Client: The target is an extracellular repeat of the HAF family from Kibdelosporangium aridum: MITGTVQQGSVSYAVRWERNGSITKLDALPGGQSAEGTEINDTGMIVGWSLDAGGESRPVRWAADGSVTDLGVLRGHVWGYAEAVSNNGMAVGRSIGTNVRGVRWSR

The starting nanobody, numbered sequentially, is: QVQLVESGGGSVQAGGSLRLSCAASGNASRIKLMGWFRQGPGKEREGVASIILGDGSTYYTDSVKGRFTISQDNAKNTIYLQMNSLKPEDTAMYFCAGHFVPFKGAIYPPLFAYWGRGTQVTVSS

Predicted complex (target, then binder):
Amino acid sequence: MITGTVQQGSVSYAVRWERNGSITKLDALPGGQSAEGTEINDTGMIVGWSLDAGGESRPVRWAADGSVTDLGVLRGHVWGYAEAVSNNGMAVGRSIGTNVRGVRWSR
Amino acid sequence: QVQLVESGGGSVQAGGSLRLSCAASGNASRIKLMGWFRQGPGKEREGVASIILGDGSTYYTDSVKGRFTISQDNAKNTIYLQMNSLKPEDTAMYFCAGHFVPFKGAIYPPLFAYWGRGTQVTVSS
Repeated sequence: MITGTVQQGSVSYAVRWERNGSITKLDALPGGQSAEGTEINDTGMIVGWSLDAGGESRPVRWAADGSVTDLGVLRGHVWGYAEAVSNNGMAVGRSIGTNVRGVRWSR
Repeated sequence: QVQLVESGGGSVQAGGSLRLSCAASGNASRIKLMGWFRQGPGKEREGVASIILGDGSTYYTDSVKGRFTISQDNAKNTIYLQMNSLKPEDTAMYFCAGHFVPFKGAIYPPLFAYWGRGTQVTVSS
């Protein structure tokens, strides 16, 4: 399984290419216009970013069933994105506001 | 494996104009945010302008508003900085930078992931 992005004009969608060759579209956060899957693990969990309804980038995780979770950012921060995910479901990425911090998210 | 290459720098007298270009190559299709930065003599690198390549929205630092225009061409992987009414304080090394996440309004240097080598702009009085 691999993850990636499909672009159509100004909008992008996160996708998962399944082992059987089918494509699964991964929903952005509610009201979000665009999203991107950055890394996938062996269980089909994907991490990356999604815009929220306000157009701000949020760190997100997609479960194997495609459901999206906003991973959150540090208190006082505005933006984030996930960079990597382990096979046990731990994610790492960035939280951004007045500074840029490396963060991790537990399963 | 993204390369950013600036061009168009040079010397000009105050009141003049220059147009900078930045071409992105390599795995550049993932870039969603690009911007221009500058570092003057004895100063820290500062943000000048940024653009979201998807929707074309732009942001400018106050000192260049009304004088500088950031834009992109049809390729989406090239941006420009049109600099009009140049002043001696605009003298700096100008850098192109990029990121794969579309942070609106971002001109904070530590946020950007990819950097060019810079092009010199010198404005004489």

Consultant: All structures and outcomes here come from computational prediction and may not reflect real binding.

Client: Is it correct to say that Lys104→Tyr/Ala113→Tyr is predicted to outperform the starting design?

Consultant: Correct, and it becomes the running best. In CDR3, Lys104 only grazes the target's Gly55 and Trp79, whereas tyrosine packs against its Leu51, plausibly because a ring offers leucine a broader nonpolar surface. Tyr113 brushes the target's Tyr81, where alanine has no steady contact, and the binder's Pro102 gains a backbone hydrogen bond to Ser57. Either replacement could be responsible.

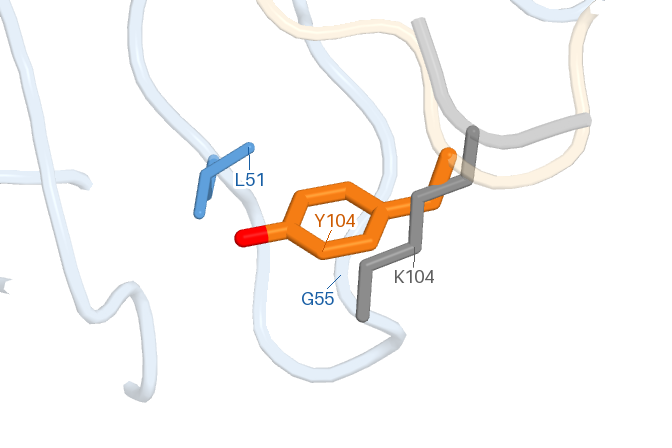
Lys104→Tyr beside Leu51 and Gly55, with the old side chain gray, the new one orange and target residues blue. In every panel, a dashed line is a polar contact in that particular model; a bond that most other predictions lack is treated as absent in the text.

Client: Is Asp55→Glu/Leu111→His a predicted upgrade?

Consultant: No, it's a large downgrade, with no reliable binding pose. Asp55 in CDR2 only skims the target's Ser10, but Leu111 in CDR3 rests on its Trp79 and Ile96. A polar histidine may suit that hydrophobic patch poorly.

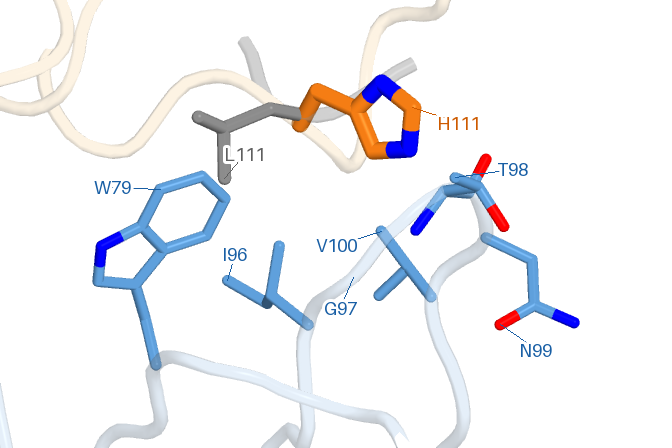
Leu111→His with the target's Trp79, Ile96 and Val100.

Client: Is Asp55→Gly/Phe103→Trp expected to be a stronger binder?

Consultant: No, much weaker, and the model cannot place it confidently. Phe103 in CDR3 fits against the target's Ser57, Trp79, Tyr81 and Ile96. Tryptophan may be too bulky there, though glycine could also unsettle CDR2.

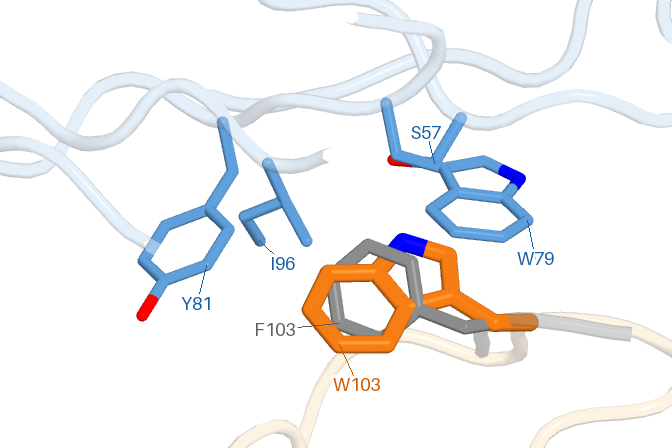
Phe103→Trp with the target's Ser57, Trp79, Tyr81 and Ile96.

Client: Does Val101→Ile/Tyr113→Leu outperform the running best in the predictions?

Consultant: It underperforms badly. Ile101 in CDR3 keeps valine's packing on the target's Trp49 and Tyr81, and Leu113 still brushes Tyr81. The losses lie elsewhere: the binder's His99 and Pro102 lose their hydrogen bonds to Tyr81 and Ser57, and its Tyr104 leaves Leu51. Even conservative replacements can apparently shift the loop.

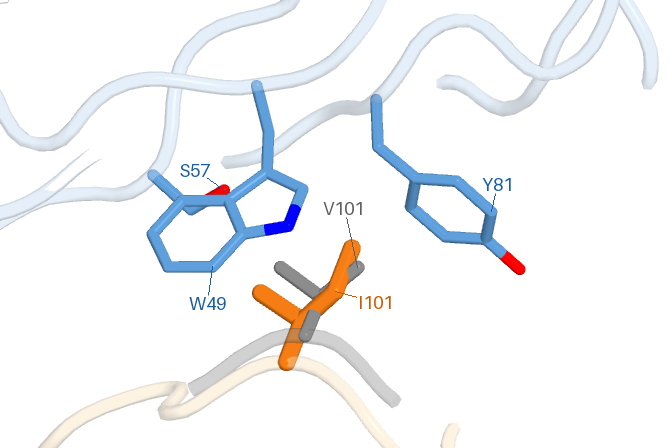
Val101→Ile with the target's Trp49, Ser57 and Tyr81.

Client: Is Phe100→Thr/Val101→Thr an upgrade?

Consultant: No, it's a steep predicted downgrade, and no convincing pose emerges. Both original CDR3 residues lie against the target's Tyr81, and Val101 also meets its Trp49. The threonines remove a ring and add hydroxyls, probably a poor match for those aromatic faces.

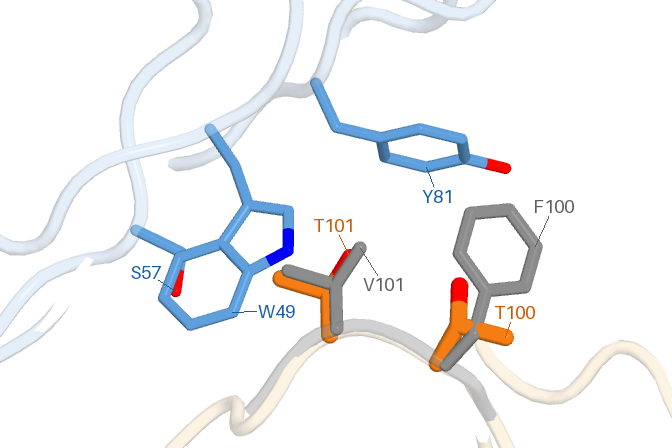
Phe100→Thr/Val101→Thr laid onto the earlier design's pose, with the target's Trp49, Ser57 and Tyr81.

Client: Is Gly54→Leu/Ala106→Phe a stronger binder?

Consultant: No, it's predicted to bind about as well, so the running best stands. In CDR2, Gly54 hardly reaches the target's Ser10, while leucine packs on Gln7, Ser10 and Val11. In CDR3, Phe106 sits on the target's Trp79 as alanine does, but the binder's Tyr108 loses its packing on Thr98. Gains and losses may cancel.

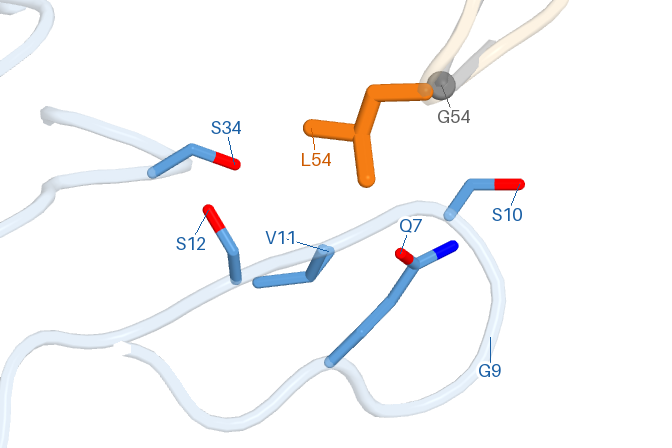
Gly54→Leu with the target's Gln7, Ser10 and Val11.

Client: Is it correct that Arg30→Leu/Asp55→His outperforms the running best?

Consultant: Incorrect; it's expected to underperform. Arg30 in CDR1 lightly touches the target's Glu36 and Thr38, and leucine holds no steady contact. His55 settles more closely on the target's Ser10 than aspartate does, but perhaps cannot make up for removing a positive charge near Glu36.

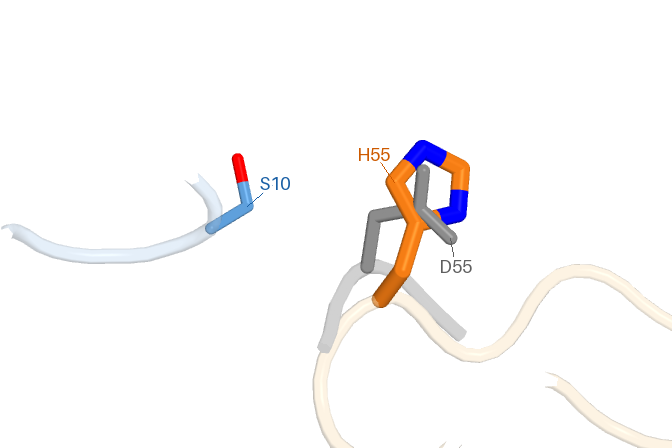
Asp55→His beside the target's Ser10.

Client: Is Pro102→Val/Pro110→Gly an upgrade for binding?

Consultant: No, the prediction is a major downgrade, without a dependable pose. Pro102 packs on the target's Trp49 and hydrogen-bonds to Ser57 through its backbone, while Pro110 just skims the target's Val100. Proline restricts backbone motion, so losing both may leave CDR3 too flexible.

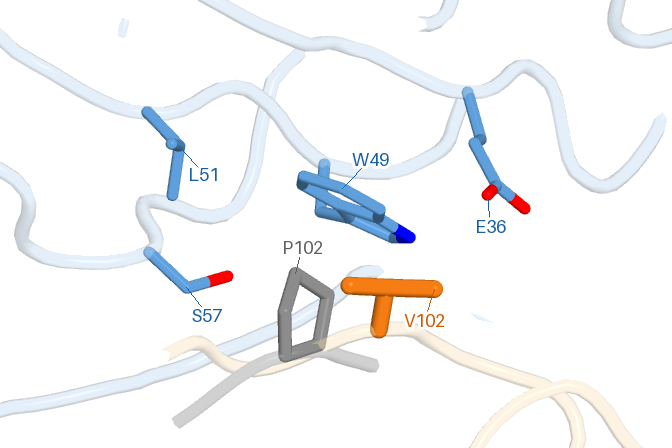
Pro102→Val with the target's Glu36, Trp49, Leu51 and Ser57.

Client: Is Lys32→Arg/Leu111→Ile a stronger binder?

Consultant: Yes, it's predicted to be stronger and becomes the running best. Arg32 in CDR1 keeps lysine's salt bridge to the target's Glu36, and Ile111 keeps leucine's packing on Trp79 and Ile96. The unchanged partners don't explain the gain, though arginine's broader charged group or isoleucine's shape may fit better.

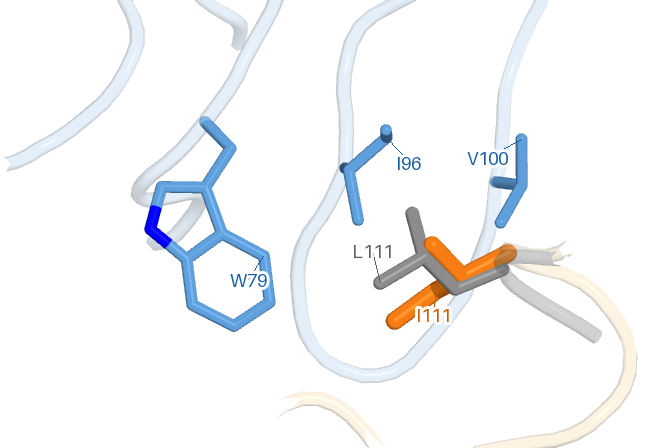
Leu111→Ile with the target's Trp79, Ile96 and Val100.

Client: Would Phe100→Val/Tyr104→His outperform the running best?

Consultant: No, it underperforms in the model. Valine gives up phenylalanine's packing on the target's Tyr81 and only grazes Trp49. His104 trades packing on the target's Leu51 for a hydrogen bond to its Gly55 backbone. That bond seemingly doesn't repay the lost nonpolar contact.

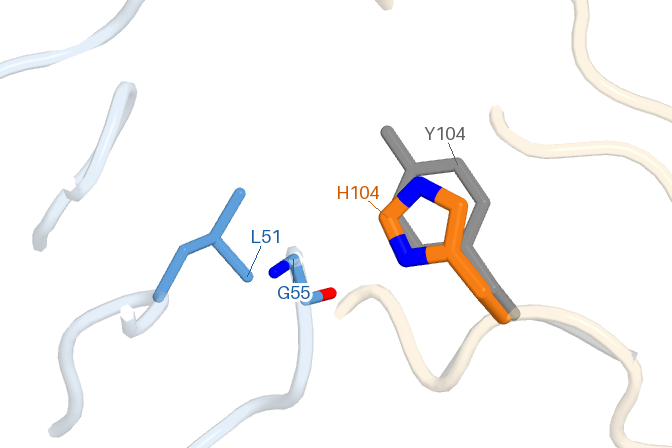
Tyr104→His with the target's Leu51 and Gly55.

Client: Is Arg32→Phe/Val101→Leu an upgrade?

Consultant: No, it's a severe predicted downgrade, and its placement is uncertain. Phenylalanine cannot form arginine's salt bridge with the target's Glu36, and leucine may be too long for valine's place against Trp49 and Tyr81.

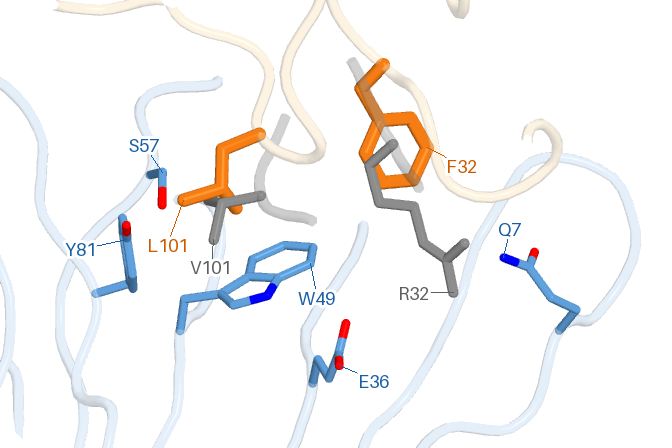
Arg32→Phe/Val101→Leu with the target's Glu36, Trp49 and Tyr81.

Client: Is Arg32→Asn/Tyr113→Trp a stronger binder?

Consultant: No, it's expected to be weaker. Short, neutral Asn32 merely brushes the target's Glu36 and Trp49. Trp113 packs on the target's Arg94, in place of tyrosine's light touch on Tyr81, but the missing salt bridge probably matters more.

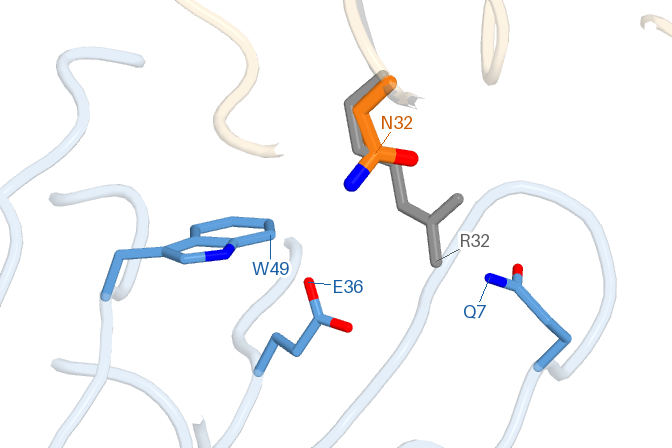
Arg32→Asn with the target's Gln7, Glu36 and Trp49.

Client: Is it correct to say that Pro102→Trp/Ile111→Val outperforms the running best?

Consultant: Incorrect; it's predicted to fall far short. Trp102 retains proline's contacts with the target's Trp49 and Ser57 and adds Leu51. Val111, a carbon smaller than isoleucine, only skims the target's Trp79, Ile96 and Val100. Looser packing there, lost proline rigidity or both could be the cause.

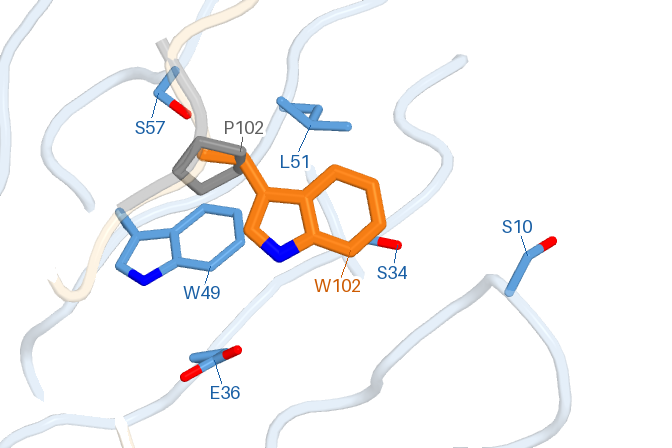
Pro102→Trp with the target's Trp49, Leu51 and Ser57.

Client: Is Gly54→Ser/Phe100→Tyr an upgrade?

Consultant: Yes, it's a predicted upgrade and the new running best. Ser54 lightly touches the target's Ser10, where glycine now has no steady contact, and Tyr100 preserves the ring packing on the target's Tyr81. Such small contact changes leave the gain largely unexplained.

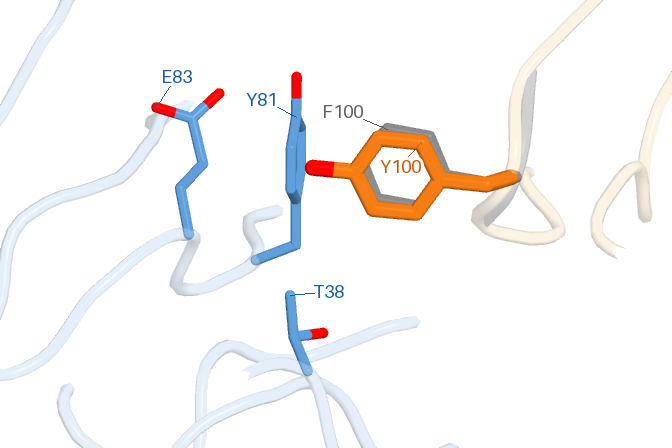
Phe100→Tyr with the target's Thr38, Tyr81 and Glu83.

Client: Is Ser54→Val/Phe103→Leu a stronger binder?

Consultant: No, it's modelled as far weaker. Val54 packs more closely on the target's Ser10, but Leu103 keeps only Trp79, losing phenylalanine's contacts with Ser57, Tyr81 and Ile96. Hydrophobicity alone seems insufficient without the ring's shape.

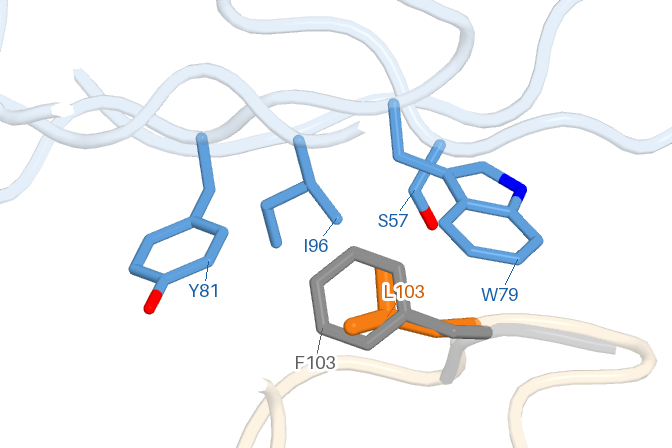
Phe103→Leu with the target's Ser57, Trp79, Tyr81 and Ile96.

Client: Does Val101→Gly/Ala106→Gly outperform the running best?

Consultant: It underperforms heavily in the prediction, with no trustworthy pose. The glycines remove the side chains that meet the target's Trp49 and Tyr81, for Val101, and Trp79, for Ala106. They probably loosen CDR3 as well.

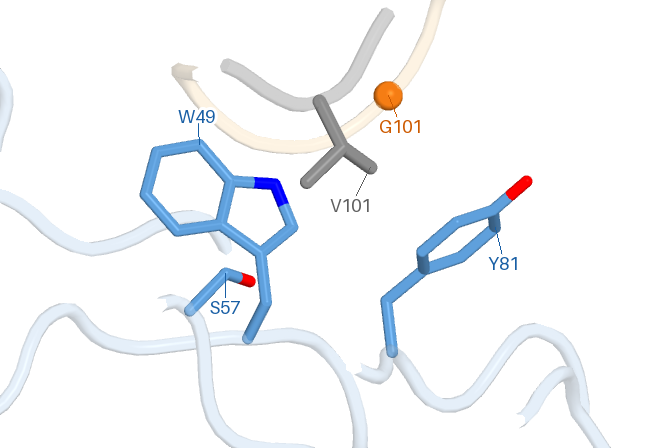
Val101→Gly with the target's Trp49, Ser57 and Tyr81.

Client: Is Phe103→Pro/Tyr108→Pro an upgrade?

Consultant: No, it's a large predicted downgrade, and the model finds no credible arrangement. Phe103's ring is gone, as is that of Tyr108 in CDR3, which packs on the target's Thr98 and hydrogen-bonds to its backbone. The prolines may also distort the loop.

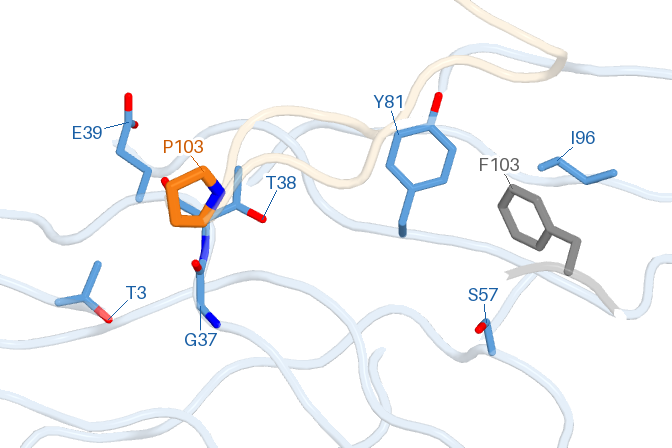
Phe103→Pro laid onto the earlier design's pose, with the target's Ser57, Tyr81 and Ile96.

Client: Which design is best overall?

Consultant: The mutant carrying Lys32→Arg/Gly54→Ser/Phe100→Tyr/Lys104→Tyr/Leu111→Ile/Ala113→Tyr is predicted to bind far better than the start, with a confidently modelled interface.

Its sequence is: QVQLVESGGGSVQAGGSLRLSCAASGNASRIRLMGWFRQGPGKEREGVASIILSDGSTYYTDSVKGRFTISQDNAKNTIYLQMNSLKPEDTAMYFCAGHYVPFYGAIYPPIFYYWGRGTQVTVSS

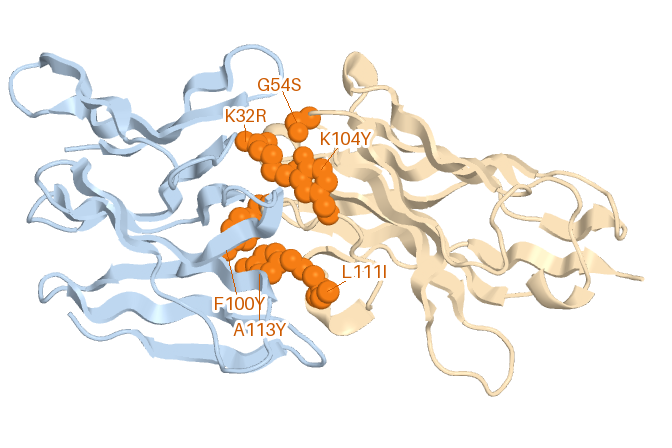
The final complex, with the target pale blue, the binder pale orange and side chains that differ from the start as orange spheres.

Client: What does this target want from a binder?

Consultant: The predictions favor a CDR3 closely fitted to the target's aromatic Trp49, Trp79 and Tyr81. At its core are the binder's compact Val101, rigid Pro102 and aromatic Phe103; every mutant altering one fares far worse. Around them, the predictions favor His99 hydrogen-bonding to Tyr81, a ring at 100 against that same residue, and tyrosines at 104 and 108 for the target's Leu51 and Thr98. Binder position 111 suits a hydrophobic side chain of isoleucine's size against Trp79 and Ile96, and position 32 a positive charge for Glu36. Positions 54 and 106 appear more tolerant of size.

The things to avoid are resizing the core residues, putting polar groups on the hydrophobic patches, loosening CDR3 with glycines and giving up the salt bridge for extra peripheral contact. Because replacements come in pairs, each single-position preference remains an inference.